# Fitting an antibody to acyl carrier protein

How does an antibody grip a surface where exposed hydrophobic side chains lie among many carboxylates and a few positive charges? This largely helical site on acyl carrier protein from Pseudomonadota poses that problem: covering a greasy patch can also strip water from a charged neighbor.

We compare variants of an antibody Fv, each made from the best design so far, the incumbent. All structures and outcomes here are computed predictions, untested by experiment.

Target: MDSIEQRVRKIVSEQLGVSENDISNNSSFIDDLGADSLDMVELVMALEDGFETEIPDEDAEKITTVQQAIDYISANK

Starting design: VH: QVQLVQSGAEVKKPGASVKVSCKASGYDFTLYSMHWVRQAPGQGLEWMGRINPFDGITKYAPRLQDRVTMTRDTSTSTVYMELSSLRSEDTAVYYCARNDFSEGLAYWGQGTTVTVSS VL: DVVMTQSPLSLPVTLGQPASISCKSSQSLLYSNGNSLLHWFQQRPGQSPRRLIYKASNRSSGVPDRFSGSGSGTDFTLKISRVEAEDVGVYYCMQSYKRLYTFGQGTRLEIK

Backbone model:
Amino acid sequence: MDSIEQRVRKIVSEQLGVSENDISNNSSFIDDLGADSLDMVELVMALEDGFETEIPDEDAEKITTVQQAIDYISANK
Amino acid sequence: QVQLVQSGAEVKKPGASVKVSCKASGYDFTLYSMHWVRQAPGQGLEWMGRINPFDGITKYAPRLQDRVTMTRDTSTSTVYMELSSLRSEDTAVYYCARNDFSEGLAYWGQGTTVTVSS
Amino acid sequence: DVVMTQSPLSLPVTLGQPASISCKSSQSLLYSNGNSLLHWFQQRPGQSPRRLIYKASNRSSGVPDRFSGSGSGTDFTLKISRVEAEDVGVYYCMQSYKRLYTFGQGTRLEIK
């Protein structure tokens, strides 16, 4: 498992209160993992902190699945 | 349960360096950044900086960035803060504190007293 | 840098009376989800700081309900409904909205 992928899954697990075993890379945060809109903003903040990066609001709006978060961070280092 | 245990008190002379450790347990060490905050006698809290244990990336308060170095050892779940070129005004209690994302600094170490005297 | 300004800096209070501490930030701390990234800490004499309130109004676990936080954006208040002897200490606000965290100067609460 890619180290970025592993870290994203751990952050998602912690922020949303779900087991890593219940997370797949194609999981939708809202539809599959039970996030509401406030959870999504908190999750974006946790990803920014966890990877020491900034995610502009326009990019954050496009991140709706675990794989999309992984892809965004991988493309932006 | 989350615990942050710091190294013992230090007495140093001006011009020396000090390295304080903070050993974390009870959580995924690489998941949360670790912050350092100091407090001179009778004074308020001063944020010194943070380290992200995942990749070792640091951010330091501008006032201290020329003298402070933070490192981590993932195998021992320990972060270190080193302050060089010590002055008497660096006499303080130094705390490590774990970031809890949007909820601030939820967990604090017991503090390490560093005394700088001639 | 975000400047955090507390008032008063010294707060003598009679046991059983209310106390109120103001914290003002030089910039809005309001995040897009409606949360203000402002936190309150208590430091009893000789102890490490302890988080009391996070995100302006949420009480940390184990904090008595006589402590409450309010405010949004730039103006925040910590209230103690009835001060007890164990409340003696220094109270700090801190912002985590910007990645360079900053504390207020502290408010020393004393029993007169």

Binder residues are marked VH or VL, and unmarked residues belong to the target. Numbering is sequential along each chain.

## 1. VH 54

The first variant has tryptophan in place of VH Phe54, a CDR-H2 residue resting against Arg7. Is this swap likely to hurt the interaction?

No, it is predicted to help greatly, and the variant becomes the incumbent. Tryptophan keeps Arg7, reaches Met1, Asp2, Ile4 and Phe51, and hydrogen-bonds to the Asp2 backbone. The indole probably succeeds by combining a broad face with an NH donor.

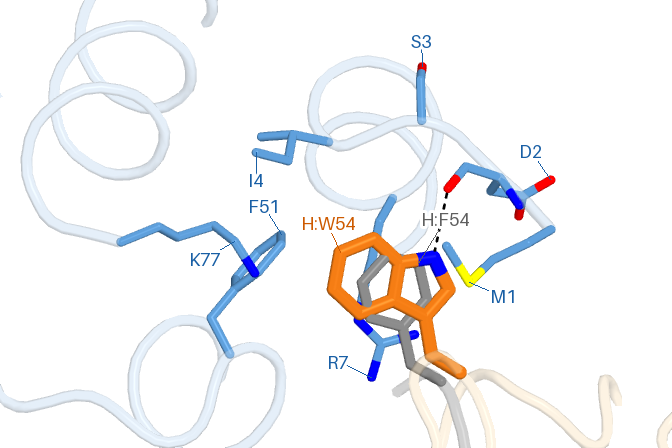
Tryptophan (orange) in place of VH Phe54 (gray), with target residues including Asp2, Ile4, Arg7 and Phe51 in blue. Only one of the repeated predictions is pictured each time, with dashes for its possible hydrogen bonds; the discussion ignores those that don't recur across predictions.

## 2. VH 101, VL 35 and VL 55

Aspartate goes in place of VH Phe101, which lies against Ala46 and Asp49 from CDR-H3. Two partners of Glu42 also change, with tyrosine in place of hydrogen-bonded VL Asn35 and aspartate in place of salt-bridged VL Lys55. Would dropping this variant mean missing a better binder?

No, drop it; predicted binding declines sharply. No reliable pose emerges, though repulsion between the added carboxylates and Asp49 and Glu42 is a plausible cause.

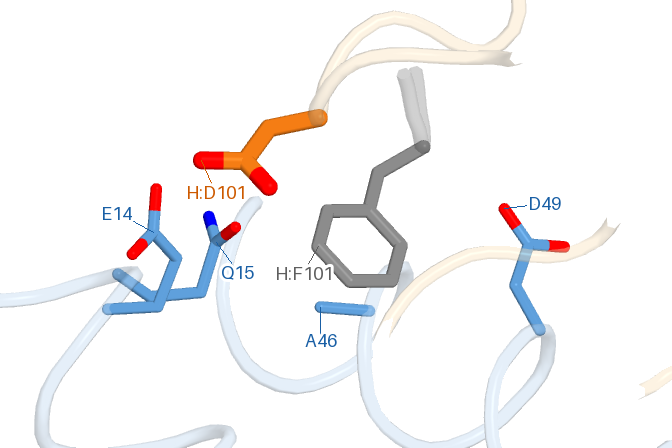
Aspartate in place of VH Phe101, overlaid on the earlier design's pose near Ala46 and Asp49.

## 3. VH 57, VL 35 and VL 37

Here threonine stands in place of VH Ile57, which touches Glu52. CDR-L1 takes isoleucine in place of both VL Asn35, hydrogen-bonded to Glu42, and VL Leu37, against Met45. Will the binder engage the target more strongly?

Yes, more strongly in the prediction, and all three swaps carry forward. VH Thr57 and VL Ile37 keep their predecessors' partners, while VL Ile35 meets Leu38. That hydrophobic contact may outweigh the lost polar links, which include VL Asn33 to Glu42 and VL Arg99 to Asp49, but no single swap can take the credit.

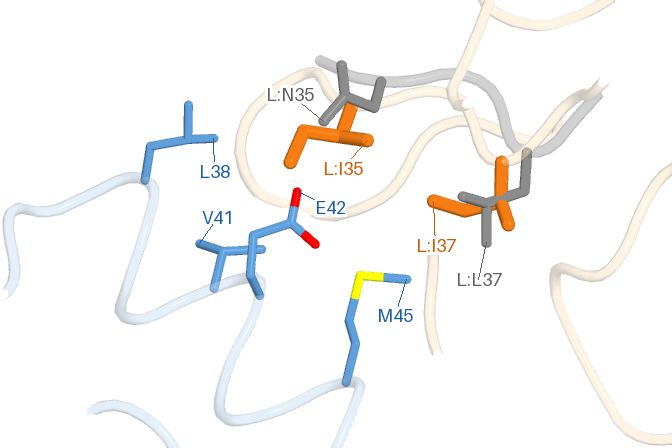
Isoleucines in place of VL Asn35 and VL Leu37, with Leu38, Val41, Glu42 and Met45.

## 4. VH 52, VH 101 and VL 55

This variant puts aspartate in place of VH Asn52, hydrogen-bonded to Arg7 and the Gly50 backbone; tyrosine in place of VH Phe101, against Ala46 and Asp49; and glutamine in place of VL Lys55, paired with Glu42. Does binding get worse or better?

Much worse, by prediction. VH Asp52 forms a salt bridge with Arg7 but loses Gly50, VH Tyr101 adds Gln15, and VL Gln55 only hydrogen-bonds to Glu42. VH Glu103 now sits near Glu42, suggesting repulsion with no lysine to offset it.

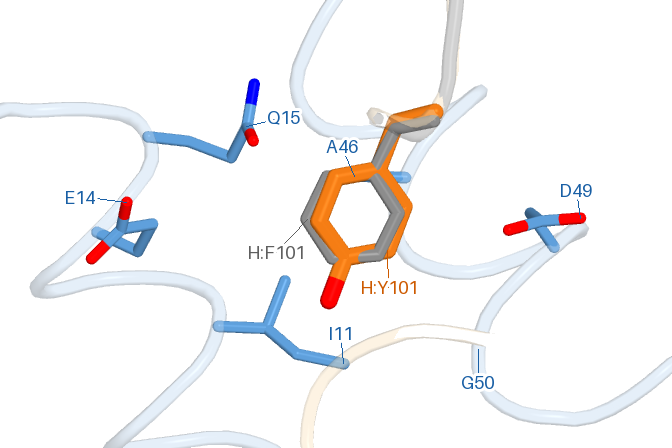
Tyrosine in place of VH Phe101, near Gln15, Ala46 and Asp49.

## 5. VH 28, VL 31 and VL 32

Tryptophan goes in place of both VH Asp28, salt-bridged to Lys10, and VL Tyr31, which covers Val41 and Met45 and hydrogen-bonds to Glu48. Tyrosine goes in place of VL Ser32, which grazes Asp57. Are these swaps likely to hurt?

Yes, the modelled interaction suffers badly. VH Trp28 leans on Lys10, VL Trp31 adds Val44, and VL Tyr32 meets Val41 and Asp57. The extra packing apparently cannot repay the lost salt bridge and hydrogen bond.

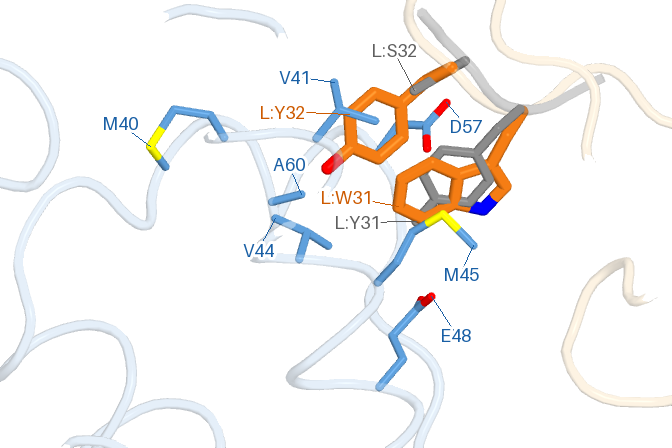
Tryptophan in place of VL Tyr31 and tyrosine in place of VL Ser32, near Val41, Met45, Glu48 and Asp57.

## 6. VH 33, VH 52 and VH 57

Histidine stands in place of VH Ser33, which brushes Asp49. Tyrosine stands in place of both VH Asn52, bonded to Arg7 and Gly50, and VH Thr57, against Glu52. Would setting this variant aside cost us a better binder?

No, computed binding falls steeply. There is no dependable pose to inspect, but three rings replacing small side chains may crowd the interface.

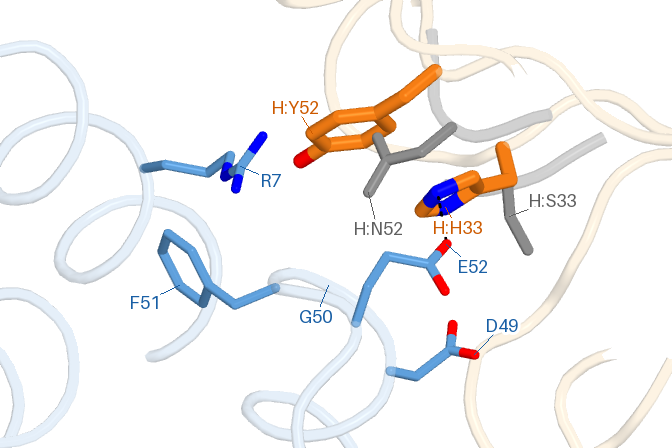
Tyrosine in place of VH Asn52 and histidine in place of VH Ser33, with Arg7, Asp49 and Gly50.

## 7. VH 54, VH 102 and VL 31

Asparagine goes in place of VH Trp54, which spans the target's N-terminal residues, Phe51 and Lys77. With it come threonine in place of VH Ser102, on Glu42 and Met45, and valine in place of VL Tyr31, on Val41, Met45 and Glu48. Will the binder hold on more strongly?

No, far less strongly, the prediction says, and its placement is uncertain. Removing two aromatic side chains probably sacrifices both packing and hydrogen bonds.

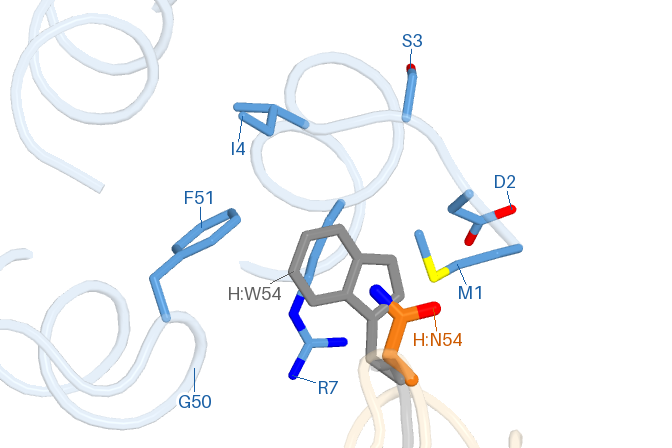
Asparagine in place of VH Trp54, overlaid on the earlier design's pose near Asp2, Arg7 and Phe51.

## 8. VH 33, VH 99 and VH 102

This variant has alanine in place of VH Ser33, at the edge of Asp49; arginine in place of VH Asn99, hydrogen-bonded to Asp49; and valine in place of VH Ser102, which bonds to Glu42 and touches Met45. Is binding worse or better?

Worse, as modelled. VH Arg99 gains a salt bridge to Asp49, and VH Ala33 skims Glu52. However, VH Val102 makes no lasting contact and VH Phe101 leaves Ala46 and Asp49, so the new charge pair may come at the expense of CDR-H3's fit.

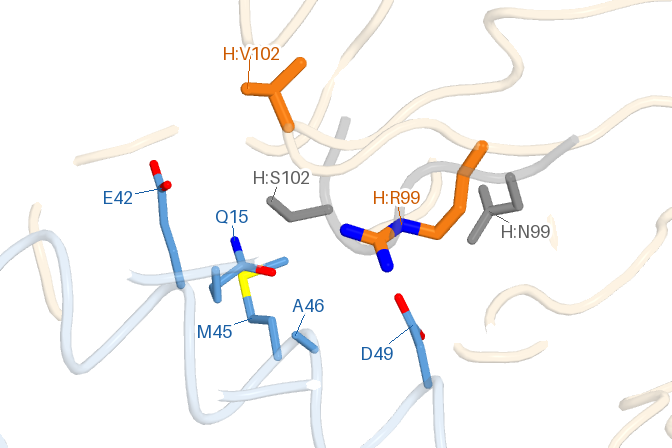
Arginine in place of VH Asn99 and valine in place of VH Ser102, with Glu42, Met45 and Asp49.

## 9. VH 30, VL 32 and VL 37

Tryptophan goes in place of VH Thr30, whose backbone bonds to Arg7; tyrosine in place of VL Ser32, just reaching Asp57; and phenylalanine in place of VL Ile37, on Met45. Is the interaction likely to suffer?

Yes, the predicted loss is large. All three contacts persist and VH Trp30 adds Met1, but VH Asn99 loses its bond to Asp49 and VH Glu103 approaches the like-charged Glu42. The added bulk may disturb CDR-H3 indirectly.

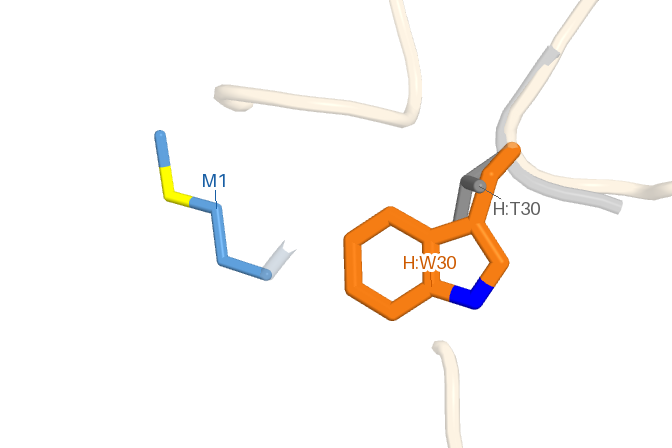
Tryptophan in place of VH Thr30, beside Met1.

## 10. VH 54, VL 31 and VL 37

Phenylalanine returns in place of VH Trp54, on the N-terminal patch, and leucine in place of VL Ile37, on Met45. Arginine goes in place of VL Tyr31, which contacts Val41, Met45 and Glu48. Would discarding this variant lose a better binder?

No, expected binding is far weaker. VH Phe54 reaches only Arg7, VL Leu37 stays on Met45, and VL Arg31 trades its packing for a salt bridge to Glu48. An exposed charge pair is probably poor compensation for so much lost surface.

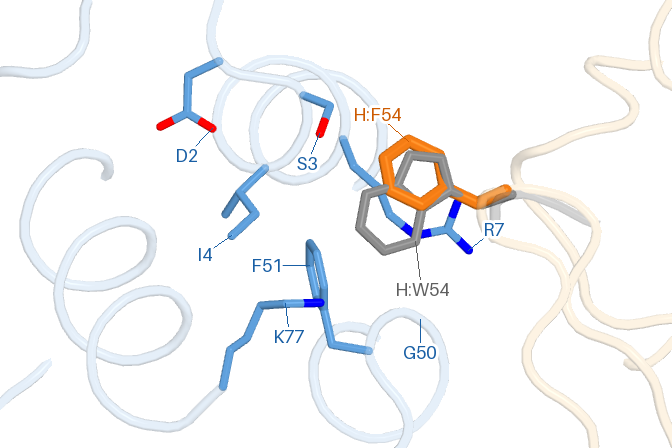
Phenylalanine in place of VH Trp54, with Ile4, Arg7 and Phe51.

## 11. VH 52, VH 101 and VL 32

Serine stands in place of VH Asn52, bonded to Arg7 and Gly50; histidine in place of VH Phe101, against Ala46 and Asp49; and tyrosine in place of VL Ser32, brushing Asp57. Will the binder engage more strongly?

No, much less strongly in the model. VH His101 adds a hydrogen bond to Asp49, and VL Tyr32 rests on Asp57 and Ala60. VH Ser52, however, seems too short to bond with Arg7 and Gly50, which may explain the decline.

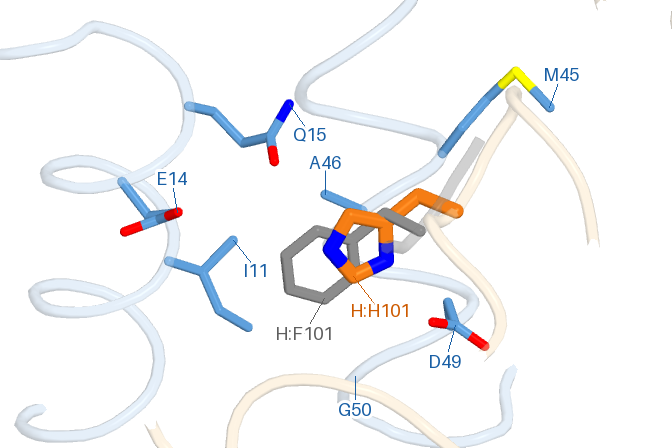
Histidine in place of VH Phe101, near Gln15, Ala46 and Asp49.

## 12. VH 101, VL 33 and VL 98

Asparagine goes in place of VH Phe101, against Ala46 and Asp49; isoleucine in place of VL Asn33, on Val41; and glutamate in place of VL Lys98, a CDR-L3 residue without a consistent target partner. Does binding get worse or better?

Better, by prediction, and this variant becomes the incumbent. VH Asn101 keeps both contacts and hydrogen-bonds to Gln15, while neither new VL residue steadily touches the target. Elsewhere VL Ile35 gains Val41, VH Asp28 loses Lys10, and VH Leu31 loses Ile11. A small neutral amide may suit this polar spot, although its contribution is not isolated.

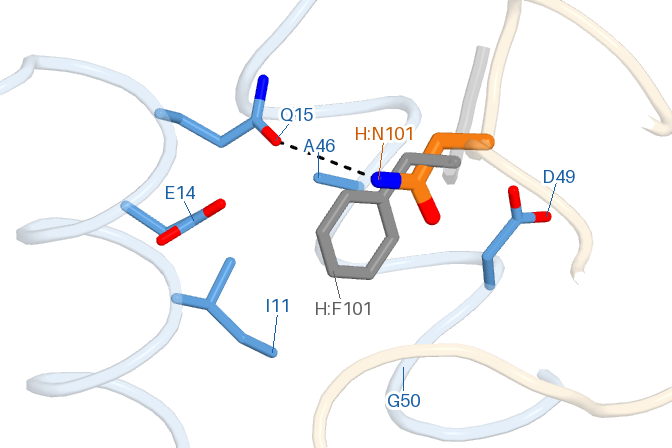
Asparagine in place of VH Phe101, near Gln15, Ala46 and Asp49.

## 13. VH 31, VH 54 and VL 55

This variant has tryptophan in place of VH Leu31, against Lys10 and Glu14; glutamine in place of VH Trp54, on the N-terminal patch; and glycine in place of VL Lys55, paired with Glu42. Is that likely to hurt?

Yes, predicted binding weakens severely, and no trustworthy pose results. Losing the indole and a salt bridge together is a likely cause.

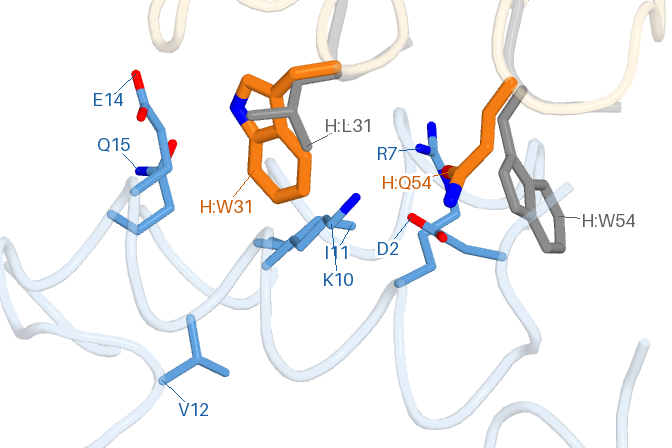
Glutamine in place of VH Trp54 and tryptophan in place of VH Leu31, overlaid on the earlier design's pose near Arg7, Lys10 and Glu14.

## 14. VH 54

The only swap is glutamine in place of VH Trp54, which touches Met1, Asp2, Ile4, Arg7, Phe51 and Lys77. Would leaving it out mean missing a better binder?

No, computed binding drops a long way. Glutamine lies against Arg7 and hydrogen-bonds to it but reaches none of the others. A hydrogen bond apparently cannot replace the indole's broad coverage.

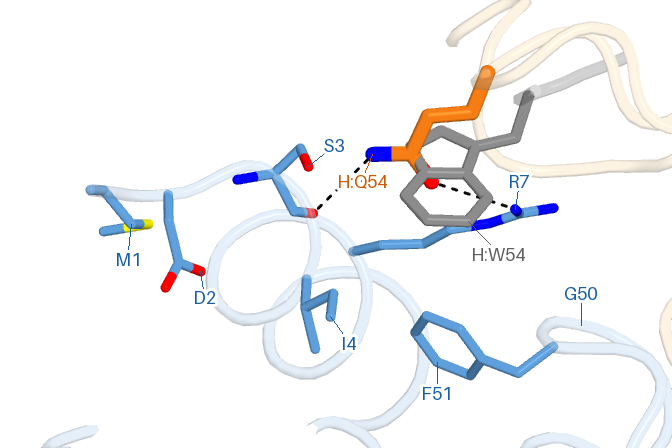
Glutamine in place of VH Trp54, with Asp2, Ile4, Arg7 and Phe51.

## 15. VH 54

Now valine alone goes in place of VH Trp54, which covers that same patch and bonds to the Asp2 backbone. Will it grip more strongly?

No, the predicted grip is far weaker. Valine touches only Ser3, and the hydrogen bonds from VH Thr30 to Arg7 and VH Asn52 to Gly50 disappear as neighboring contacts shift. Hydrophobicity without reach seems insufficient.

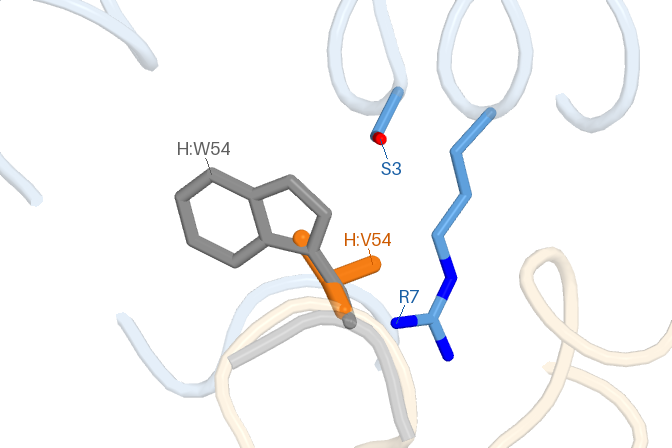
Valine in place of VH Trp54, with the old binder overlaid on the new pose beside Ser3 and Arg7.

## 16. VH 31, VH 102 and VL 55

Asparagine stands in place of both VH Leu31, against Lys10 and Glu14, and VL Lys55, salt-bridged to Glu42. Leucine stands in place of VH Ser102, which bonds to Glu42 and touches Met45. Does binding worsen or improve?

It is expected to worsen greatly. VH Asn31 hydrogen-bonds to Glu14, VH Leu102 lies against Glu42 and Met45, and VL Asn55 finds no stable partner. Glu42 thus exchanges two polar partners for a greasy neighbor, probably a costly trade.

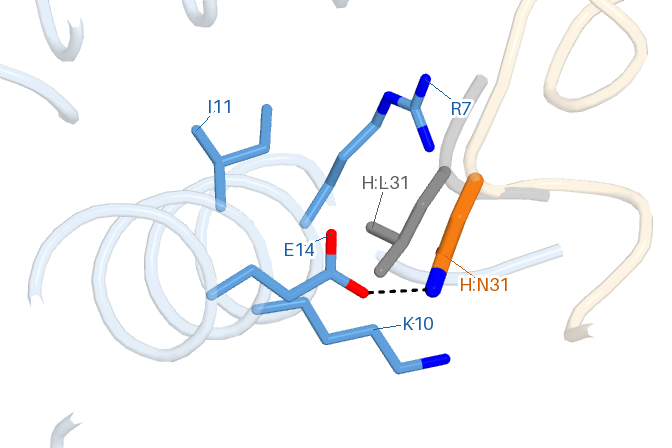
Asparagine in place of VH Leu31, near Lys10, Ile11 and Glu14.

## 17. VH 50, VH 54 and VL 37

Histidine goes in place of VH Arg50, salt-bridged to Glu52; tyrosine in place of VH Trp54, on the N-terminal patch; and methionine in place of VL Ile37, on Met45. Are these swaps likely to harm the interaction?

Yes, the modelled harm is large. VH His50 hydrogen-bonds to Glu52 without the salt bridge, and VL Met37 keeps Met45. VH Tyr54 bonds to Ser3 and touches Arg7 but leaves Ile4 and Phe51. Reduced coverage and the lost charge pair may both contribute.

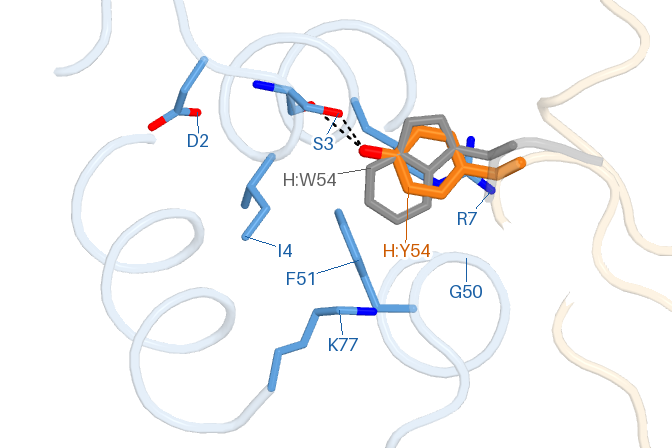
Tyrosine in place of VH Trp54, with Ser3, Ile4, Arg7 and Phe51.

## The best design and what the predictions favor

Variant 12 is the best overall, with a confidently modelled interface and far better predicted binding than the start. It carries VH Trp54 from variant 1; VH Thr57, VL Ile35 and VL Ile37 from variant 3; and its own VH Asn101, VL Ile33 and VL Glu98.

Final design: VH: QVQLVQSGAEVKKPGASVKVSCKASGYDFTLYSMHWVRQAPGQGLEWMGRINPWDGTTKYAPRLQDRVTMTRDTSTSTVYMELSSLRSEDTAVYYCARNDNSEGLAYWGQGTTVTVSS VL: DVVMTQSPLSLPVTLGQPASISCKSSQSLLYSIGISILHWFQQRPGQSPRRLIYKASNRSSGVPDRFSGSGSGTDFTLKISRVEAEDVGVYYCMQSYERLYTFGQGTRLEIK

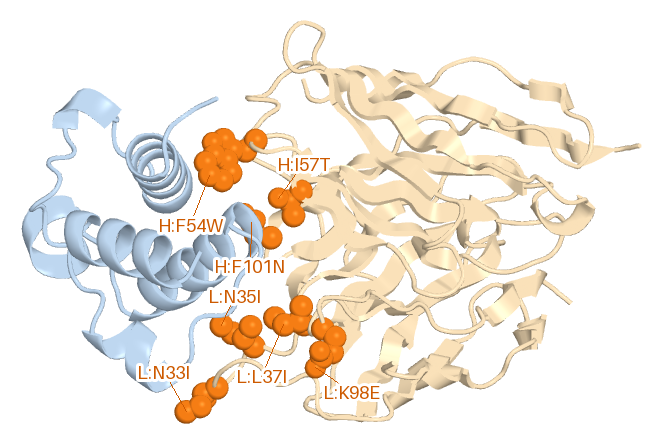
The whole final complex, with the target pale blue, the binder pale orange, and side chains that differ from the start as orange spheres.

Above all, the predictions favor tryptophan at VH 54, covering the N-terminal patch and bonding to its backbone. Single swaps show phenylalanine, glutamine and valine falling far short there.

The remaining preferences are inferred from combined swaps. The target's acids appear to want positive or hydrogen-bonding partners: VL Lys55 and VH Ser102 for Glu42, VH Arg50 for Glu52, and VL Tyr31 for Glu48. Compact amides fit at VH 52, linking Arg7 and Gly50, and at VH 101, beside Gln15. Hydrophobic packing comes from VL Tyr31, VL Ile35 and VL Ile37 around Val41 and Met45, and from VH Leu31 along Lys10 and Glu14.

The predictions discourage shrinking VH Trp54, facing the target's carboxylates with more acids, depriving Glu42 of polar partners, and adding bulky rings at the cost of existing hydrogen bonds and salt bridges.